Edits to an antibody Fv against a putative pterin-4-alpha-carbinolamine dehydratase

The target was a putative pterin-4-alpha-carbinolamine dehydratase from Nonomuraea.

Target sequence (residues cited without a prefix): MWTQHDNEIRRTVEAPDFLTAIRIVDEIAVEAERLNHHPDIDIRWRKLHLVLTTHDAGGLTDLDYRLAEIIDGIAAKHGA

Starting Fv (heavy chain H: and light chain L:, each numbered sequentially): VH: DVQLQESGPGLVKPSQSLSLTCTVTGYSIKQLKLYNWIRQFPGNKLEWMGYIVFLGNTYYNPSLKSRISITRDTSKNQFFLQLNSVTTEDTATYYCAISLGDTGYWGQGTLVTVSA VL: DIVLTQSPTIMSVSPGEKVTLTCSASSSINSNAFYWYQQKPGSSPKVWIYSSSSLASGVPARFSGSGSGTSYSLTISSMEAEDAASYFCLQYSSNPFTFGGGTKLELK

Here is the predicted structure of the unmutated complex.
Amino acid sequence: MWTQHDNEIRRTVEAPDFLTAIRIVDEIAVEAERLNHHPDIDIRWRKLHLVLTTHDAGGLTDLDYRLAEIIDGIAAKHGA
Amino acid sequence: DVQLQESGPGLVKPSQSLSLTCTVTGYSIKQLKLYNWIRQFPGNKLEWMGYIVFLGNTYYNPSLKSRISITRDTSKNQFFLQLNSVTTEDTATYYCAISLGDTGYWGQGTLVTVSA
Amino acid sequence: DIVLTQSPTIMSVSPGEKVTLTCSASSSINSNAFYWYQQKPGSSPKVWIYSSSSLASGVPARFSGSGSGTSYSLTISSMEAEDAASYFCLQYSSNPFTFGGGTKLELK
């Protein structure tokens, strides 16, 4: 599901429809603000292309994996 | 019940390589976590050495990057440390750890003495 | 490298006294990537306070953590004998991950 590319991890989440994709983004945004750690999100209709990295670390940290687990849970909750 | 156990030679001669195994039970090393090696010097100073991610890529402390290698064998649920060209300054207690975060698990540590 | 400075190296405290341990960072860090570890002799370090202020499972309520940016503290409201240990701060906001030098907390 998540794949590593250099110093980042990436996942594509495919929602059942566009409104569900936006709801997933909104829920991710709440968690990202709480963690003060934010993904790159590219929205293509009902596909979300997500990228996680820790810029200040020049690579991956536990913050990336904490947020990835949260994202996986949100996606699963919405049938993605 | 998650347990980590470090194993390997307790005595290594200068200029040789230090090799340690972390054996993990009760937790799969394929899980979405960082798998770390940390050492503690005499005098209690702690140094993060590096990690291997669940997908197999590594990141090393720049102070060690020319000498360190971290690998894994997922079929045995083990990950490994190799530190080359050791000196007496590498004498330390070596720990393996799953995550340094809120669900972190550490092994009990193994002392490695580098001595002629 | 982000340097974490803990002072003093040793602190002796009587039972029931309030304890405050400090950790200063050489540059600002994400407080969600700031941790306190407790270590007793002969044991590995244990996560004690995560994300600067959240208590790890099993940690007594007399402990608290606070801070942001470059300044962090661990507080014990009333010292107990079991609290005697070494305490280390850790950051993983920036690579390499770094630990403070530790404060040894002793019971008077």

Binding was never measured; all structures and outcomes were computed predictions.

In the first trial, variant H:p.Tyr59Asn with L:p.Ser93Tyr was predicted to behave as a better binder than the starting design. Both original residues had only grazed the target. H:Asn59 in CDR-H2 hydrogen-bonded to the Ala57 backbone. L:Tyr93 in CDR-L3 packed against His37, Thr54, Asp56 and Leu63 and hydrogen-bonded to His37 and, through its backbone, to Ala57. Either edit could have supplied the gain, and the pair became the reference.

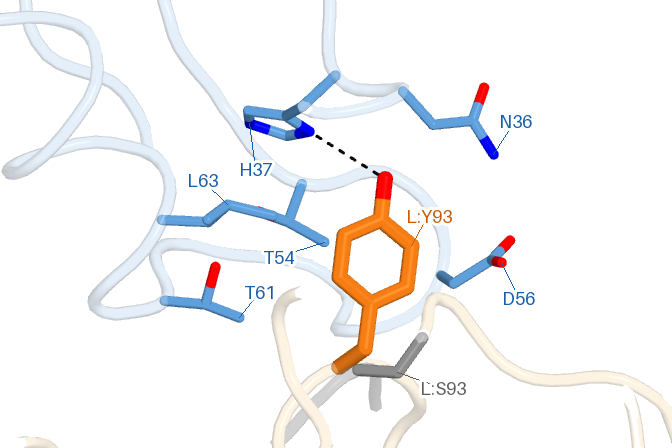
L:p.Ser93Tyr near His37, Thr54, Asp56 and Leu63, with the old side chain gray, the new one orange and target residues blue. These views use one predicted model apiece and draw its polar contacts as dashes; the discussion ignores those that don't recur across predictions.

The sequence containing L:p.Ser94Glu was predicted to bind more loosely than the reference. The CDR-L3 serine had lightly touched Asp56 and Ala57, whereas glutamate lay against Asp56, where the like charges probably repelled. Serine was retained.

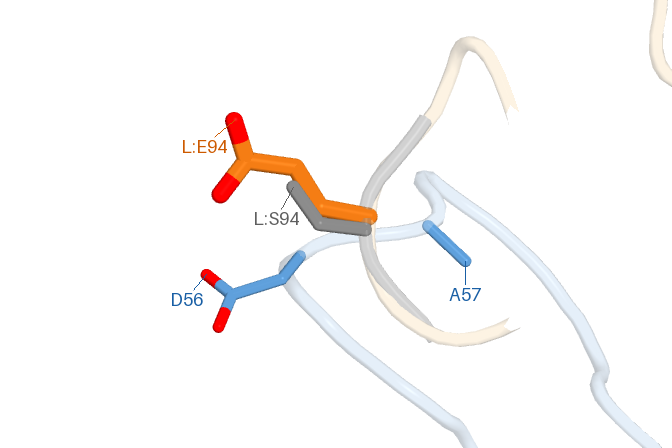
L:p.Ser94Glu beside Asp56 and Ala57.

If H:p.Leu55Ile and L:p.Phe97Glu were made, binding was likely to be far poorer. H:Leu55 in CDR-H2 had rested on Gln4, and L:Phe97 in CDR-L3 on Ala57 and Thr61. The variant had no reliable pose and was dropped. Replacing a packed ring with a charge was a plausible cause, although the isoleucine was not tested separately.

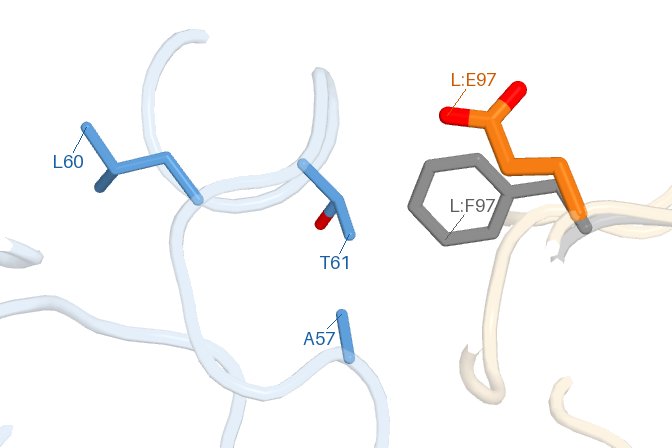
L:p.Phe97Glu near Ala57, Leu60 and Thr61, overlaid on the reference pose.

Introduced together, H:p.Leu34Arg and L:p.Ser51Thr gave a severely compromised predicted affinity. H:Leu34 in CDR-H1 had packed against Leu60, Thr61 and Tyr65, while L:Ser51 in CDR-L2 had hydrogen-bonded to Arg66. The complex could not be modelled with confidence, and neither edit was kept. Arginine may have been too long and polar for the leucine's largely hydrophobic site.

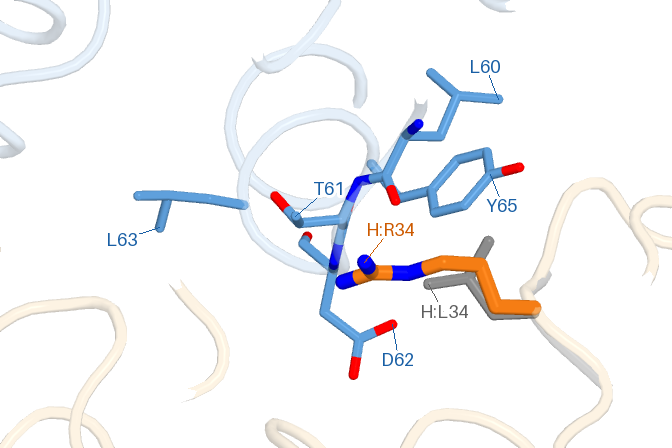
H:p.Leu34Arg near Leu60, Thr61 and Tyr65, overlaid on the reference pose.

The pair H:p.Leu34Tyr and H:p.Tyr51Trp likely disfavored complex formation strongly. Both original residues had packed on Leu60, and H:Tyr51 in CDR-H2 had also hydrogen-bonded to its backbone. No dependable pose emerged, and the reference stood. Enlarging both side chains may have crowded this site, and tryptophan lacked the tyrosine hydroxyl.

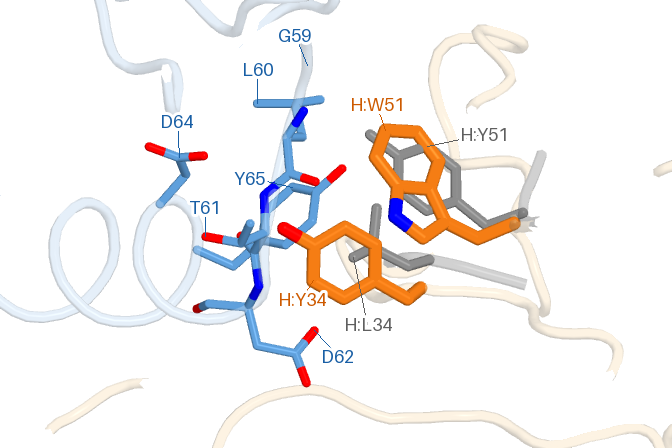
H:p.Leu34Tyr and H:p.Tyr51Trp near Leu60, Thr61 and Tyr65, overlaid on the reference pose.

Variant H:p.Lys33Arg with H:p.Leu55Ala was modelled as an improved binder. In the reference, the CDR-H1 lysine had only brushed Tyr65 and Glu69; arginine formed a salt bridge with Glu69, perhaps helped by its broader charged group. H:Ala55 preserved the packing on Gln4, and H:Asn57 gained a hydrogen bond to the Asp6 backbone. The edits entered the reference together, their contributions unresolved.

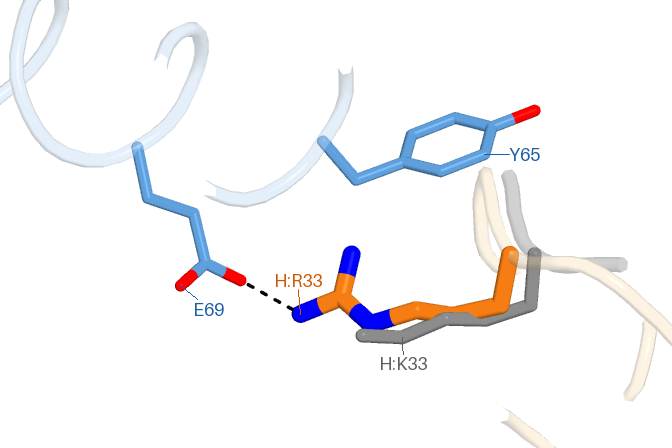
H:p.Lys33Arg beside Tyr65 and Glu69.

The sequence containing H:p.Arg33Phe and H:p.Leu34Thr bound more loosely in the prediction. Phenylalanine exchanged the Glu69 salt bridge for packing on Tyr65, while the shorter threonine gave up most of the leucine's contact with Leu60, Thr61, Asp62 and Tyr65. H:Leu100 also lost its backbone hydrogen bond to Asp62. The new ring contact apparently did not compensate, and both edits were discarded.

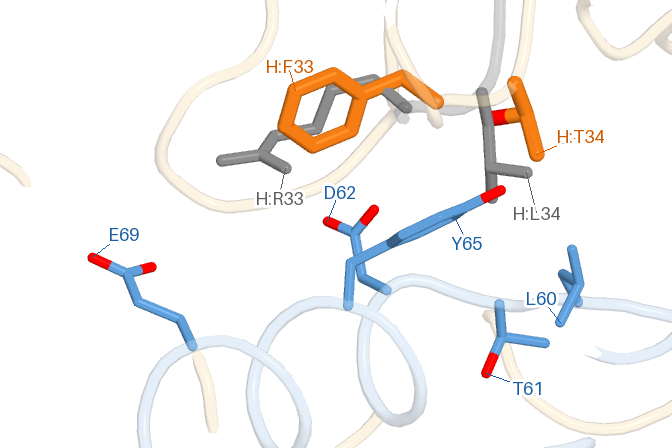
H:p.Arg33Phe and H:p.Leu34Thr near Leu60, Tyr65 and Glu69.

With H:p.Asn59Asp, binding was expected to be much poorer. Asparagine had hydrogen-bonded to the Ala57 backbone, but the variant could not be placed reliably. Aspartate, similar in size but charged and unable to donate a side-chain hydrogen bond, was probably a poor partner for a backbone carbonyl. Asparagine stayed.

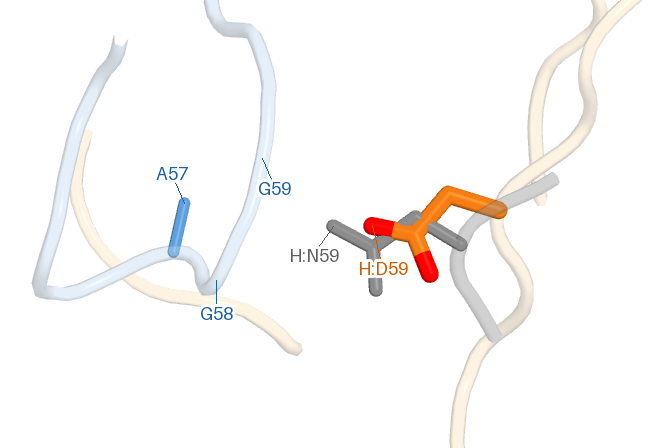
H:p.Asn59Asp near Ala57, Gly58 and Gly59.

Introducing H:p.Leu32Ala and L:p.Asn32Asp compromised the computed affinity. In CDR-H1, alanine kept the leucine's contact with Tyr65 but no longer reached Trp2. In CDR-L1, aspartate still packed on Leu35 but lost the asparagine's hydrogen bonds to the Arg34 and Leu35 backbone. Either loss could have mattered, and the pair was rejected.

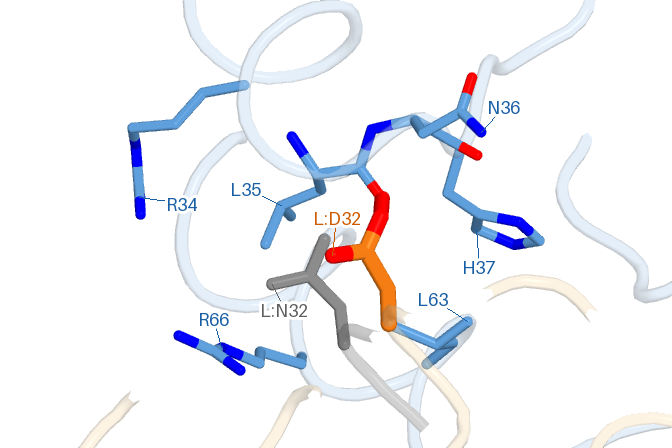
L:p.Asn32Asp near Arg34, Leu35 and Asn36.

The edit H:p.Val53Thr likely favored complex formation. Threonine, nearly the same shape as valine, maintained this CDR-H2 position's packing on Gln4 and added a hydrogen bond to it. Neighboring H:Phe54 settled against Gln4, Ile9 and Tyr65. These gains apparently outweighed the loss of the bond between H:Asn57 and Asp6, and the variant became the reference.

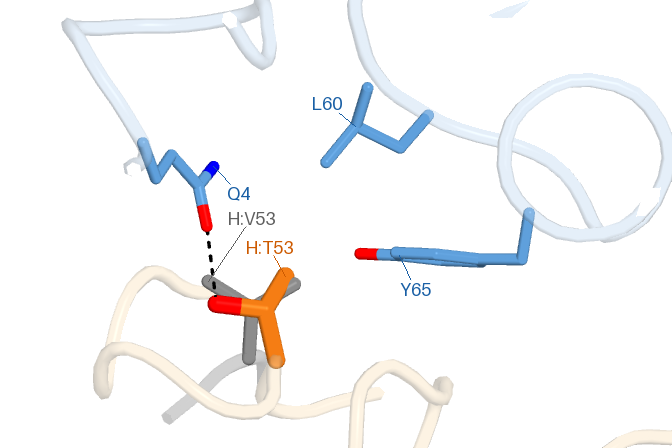
H:p.Val53Thr near Gln4, Leu60 and Tyr65.

Variant H:p.Phe54Lys was predicted to be a compromised binder. The ring had covered Gln4, Ile9 and Tyr65, whereas lysine only skimmed Gln4, and H:Asn57 also lost its packing there. The result suggested that this patch suited a broad hydrophobic side chain, and phenylalanine was kept.

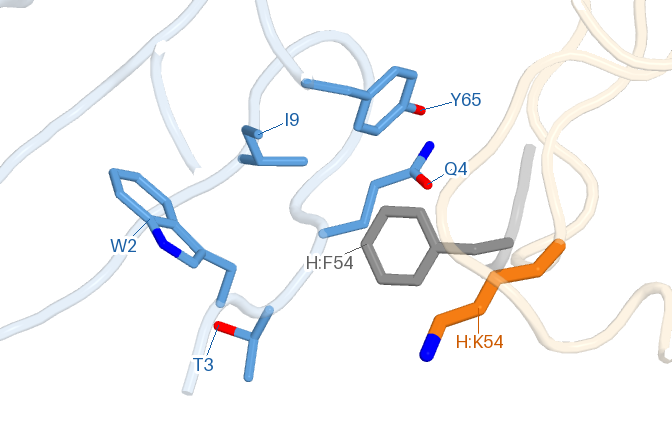
H:p.Phe54Lys near Gln4, Ile9 and Tyr65.

The sequence containing H:p.Ala55Val and H:p.Leu100Phe was expected to bind less tightly. Valine still packed on Gln4, and H:Phe100 in CDR-H3 preserved the backbone hydrogen bond to Asp62. However, H:Phe54 lost contact with Tyr65 and H:Gly101 lost its backbone bond to Asp62, despite new packing by H:Leu32 and H:Arg33. The added bulk may have displaced neighbors, and neither edit was adopted.

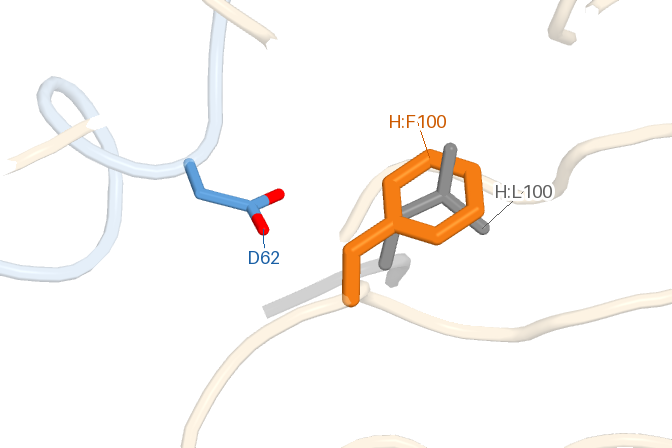
H:p.Leu100Phe beside Asp62.

If H:p.Asp102Asn and L:p.Tyr35Arg were made, binding was likely to be poorer. The CDR-H3 aspartate's marginal contact with Arg66 disappeared, while arginine in CDR-L1 turned a glancing contact with Asp62 into a salt bridge. Yet H:Gly101 lost its bond to Asp62, and H:Asn59 and L:Tyr93 lost theirs to Ala57, although L:Tyr93 gained one to Asp56. The salt bridge seemingly came at too high a cost, and the reference was unchanged.

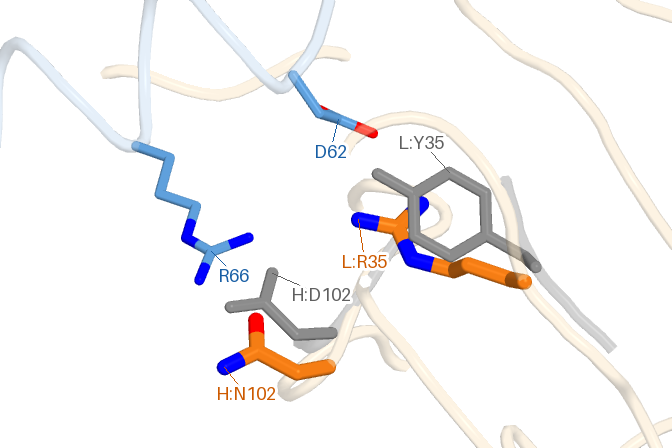
H:p.Asp102Asn and L:p.Tyr35Arg near Asp62 and Arg66.

Introduced into the reference, H:p.Arg33Gln and H:p.Thr53Val sharply reduced the predicted affinity. Neutral glutamine lost the Glu69 salt bridge and merely brushed Tyr65. Valine lost the hydrogen bond to Gln4 and most of the packing. Removing these polar contacts together probably explained the large drop, and both edits were rejected.

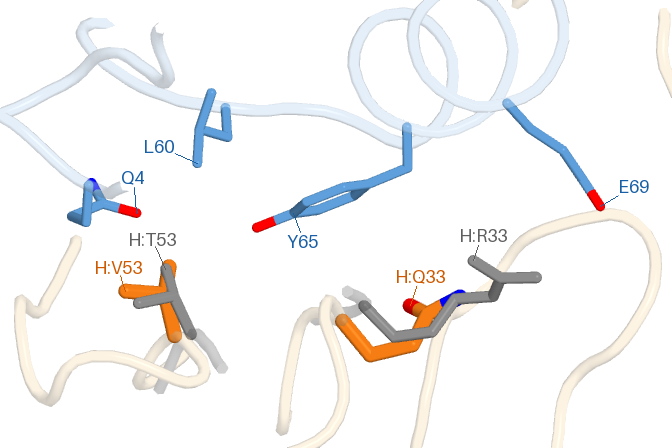
H:p.Arg33Gln and H:p.Thr53Val near Gln4, Tyr65 and Glu69.

The edit L:p.Asn32Ile likely disfavored complex formation. Isoleucine packed on Leu35 and Leu63 but lost the hydrogen bonds to Arg34, Leu35 and Arg66, and L:Asn30 lost its bond to the Leu35 backbone. Consistent with the aspartate variant, this position appeared to need a hydrogen-bond donor, so asparagine remained.

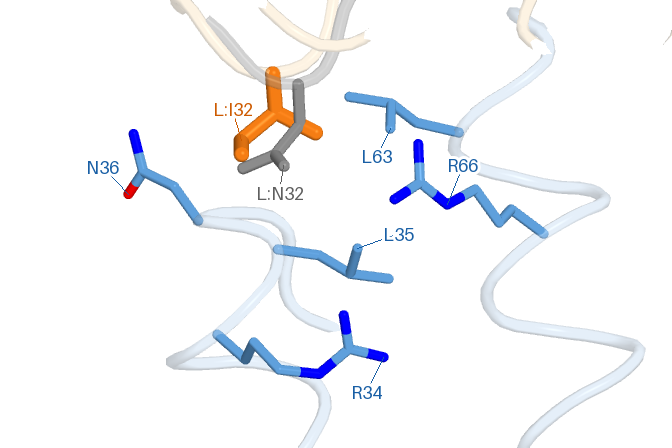
L:p.Asn32Ile near Arg34, Leu35, Leu63 and Arg66.

Variant L:p.Ile29Val with L:p.Tyr92Ser was predicted to behave as an improved binder and became the reference. Neither isoleucine nor valine at this CDR-L1 position made steady target contact. In CDR-L3, serine gave up the tyrosine's packing on Asp62 and only grazed Thr61. These contacts did not explain the gain.

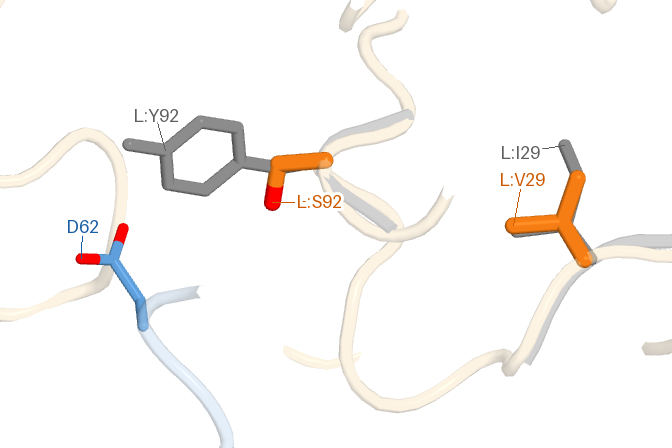
L:p.Ile29Val and L:p.Tyr92Ser, with target Asp62.

This variant was the best overall, with a confidently modelled interface and far better predicted binding than the start. It carried H:p.Lys33Arg, H:p.Val53Thr, H:p.Leu55Ala, H:p.Tyr59Asn, L:p.Ile29Val, L:p.Tyr92Ser and L:p.Ser93Tyr.

Final sequence: VH: DVQLQESGPGLVKPSQSLSLTCTVTGYSIKQLRLYNWIRQFPGNKLEWMGYITFAGNTNYNPSLKSRISITRDTSKNQFFLQLNSVTTEDTATYYCAISLGDTGYWGQGTLVTVSA VL: DIVLTQSPTIMSVSPGEKVTLTCSASSSVNSNAFYWYQQKPGSSPKVWIYSSSSLASGVPARFSGSGSGTSYSLTISSMEAEDAASYFCLQSYSNPFTFGGGTKLELK

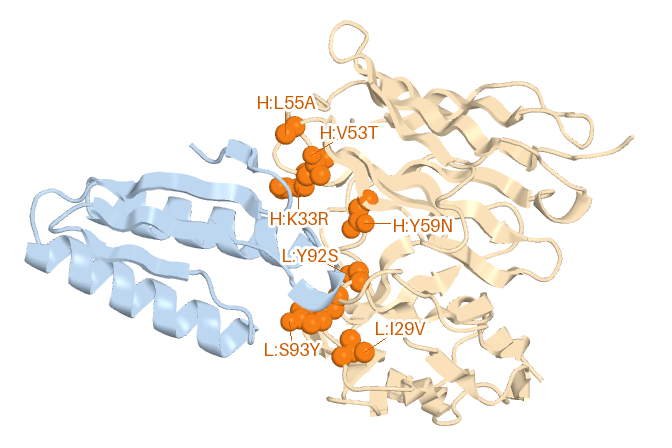
The final complex, with the target pale blue, the binder pale orange and side chains that differ from the start as orange spheres.

Overall, the predictions favored neutral hydrogen-bonding side chains at H:Thr53, facing Gln4, and at H:Asn59 and L:Asn32, facing the target backbone, along with an aromatic H:Phe54 against Ile9 and Tyr65. Evidence from paired edits also supported a positive H:Arg33 opposite Glu69, a medium-sized hydrophobic H:Leu34 on Leu60, Thr61 and Tyr65, and aromatic rings at H:Tyr51, L:Tyr93 and L:Phe97 along the surface from Thr54 to Leu63. CDR-H3 held Asp62 through H:Ser99 and the backbone of H:Leu100 and H:Gly101, and small residues sufficed at H:55 and L:92. The predictions argued against acidic residues near Asp56 or in place of the bonding asparagines, charges on hydrophobic patches, extra bulk around Leu60, and new contacts gained at the expense of backbone hydrogen bonds.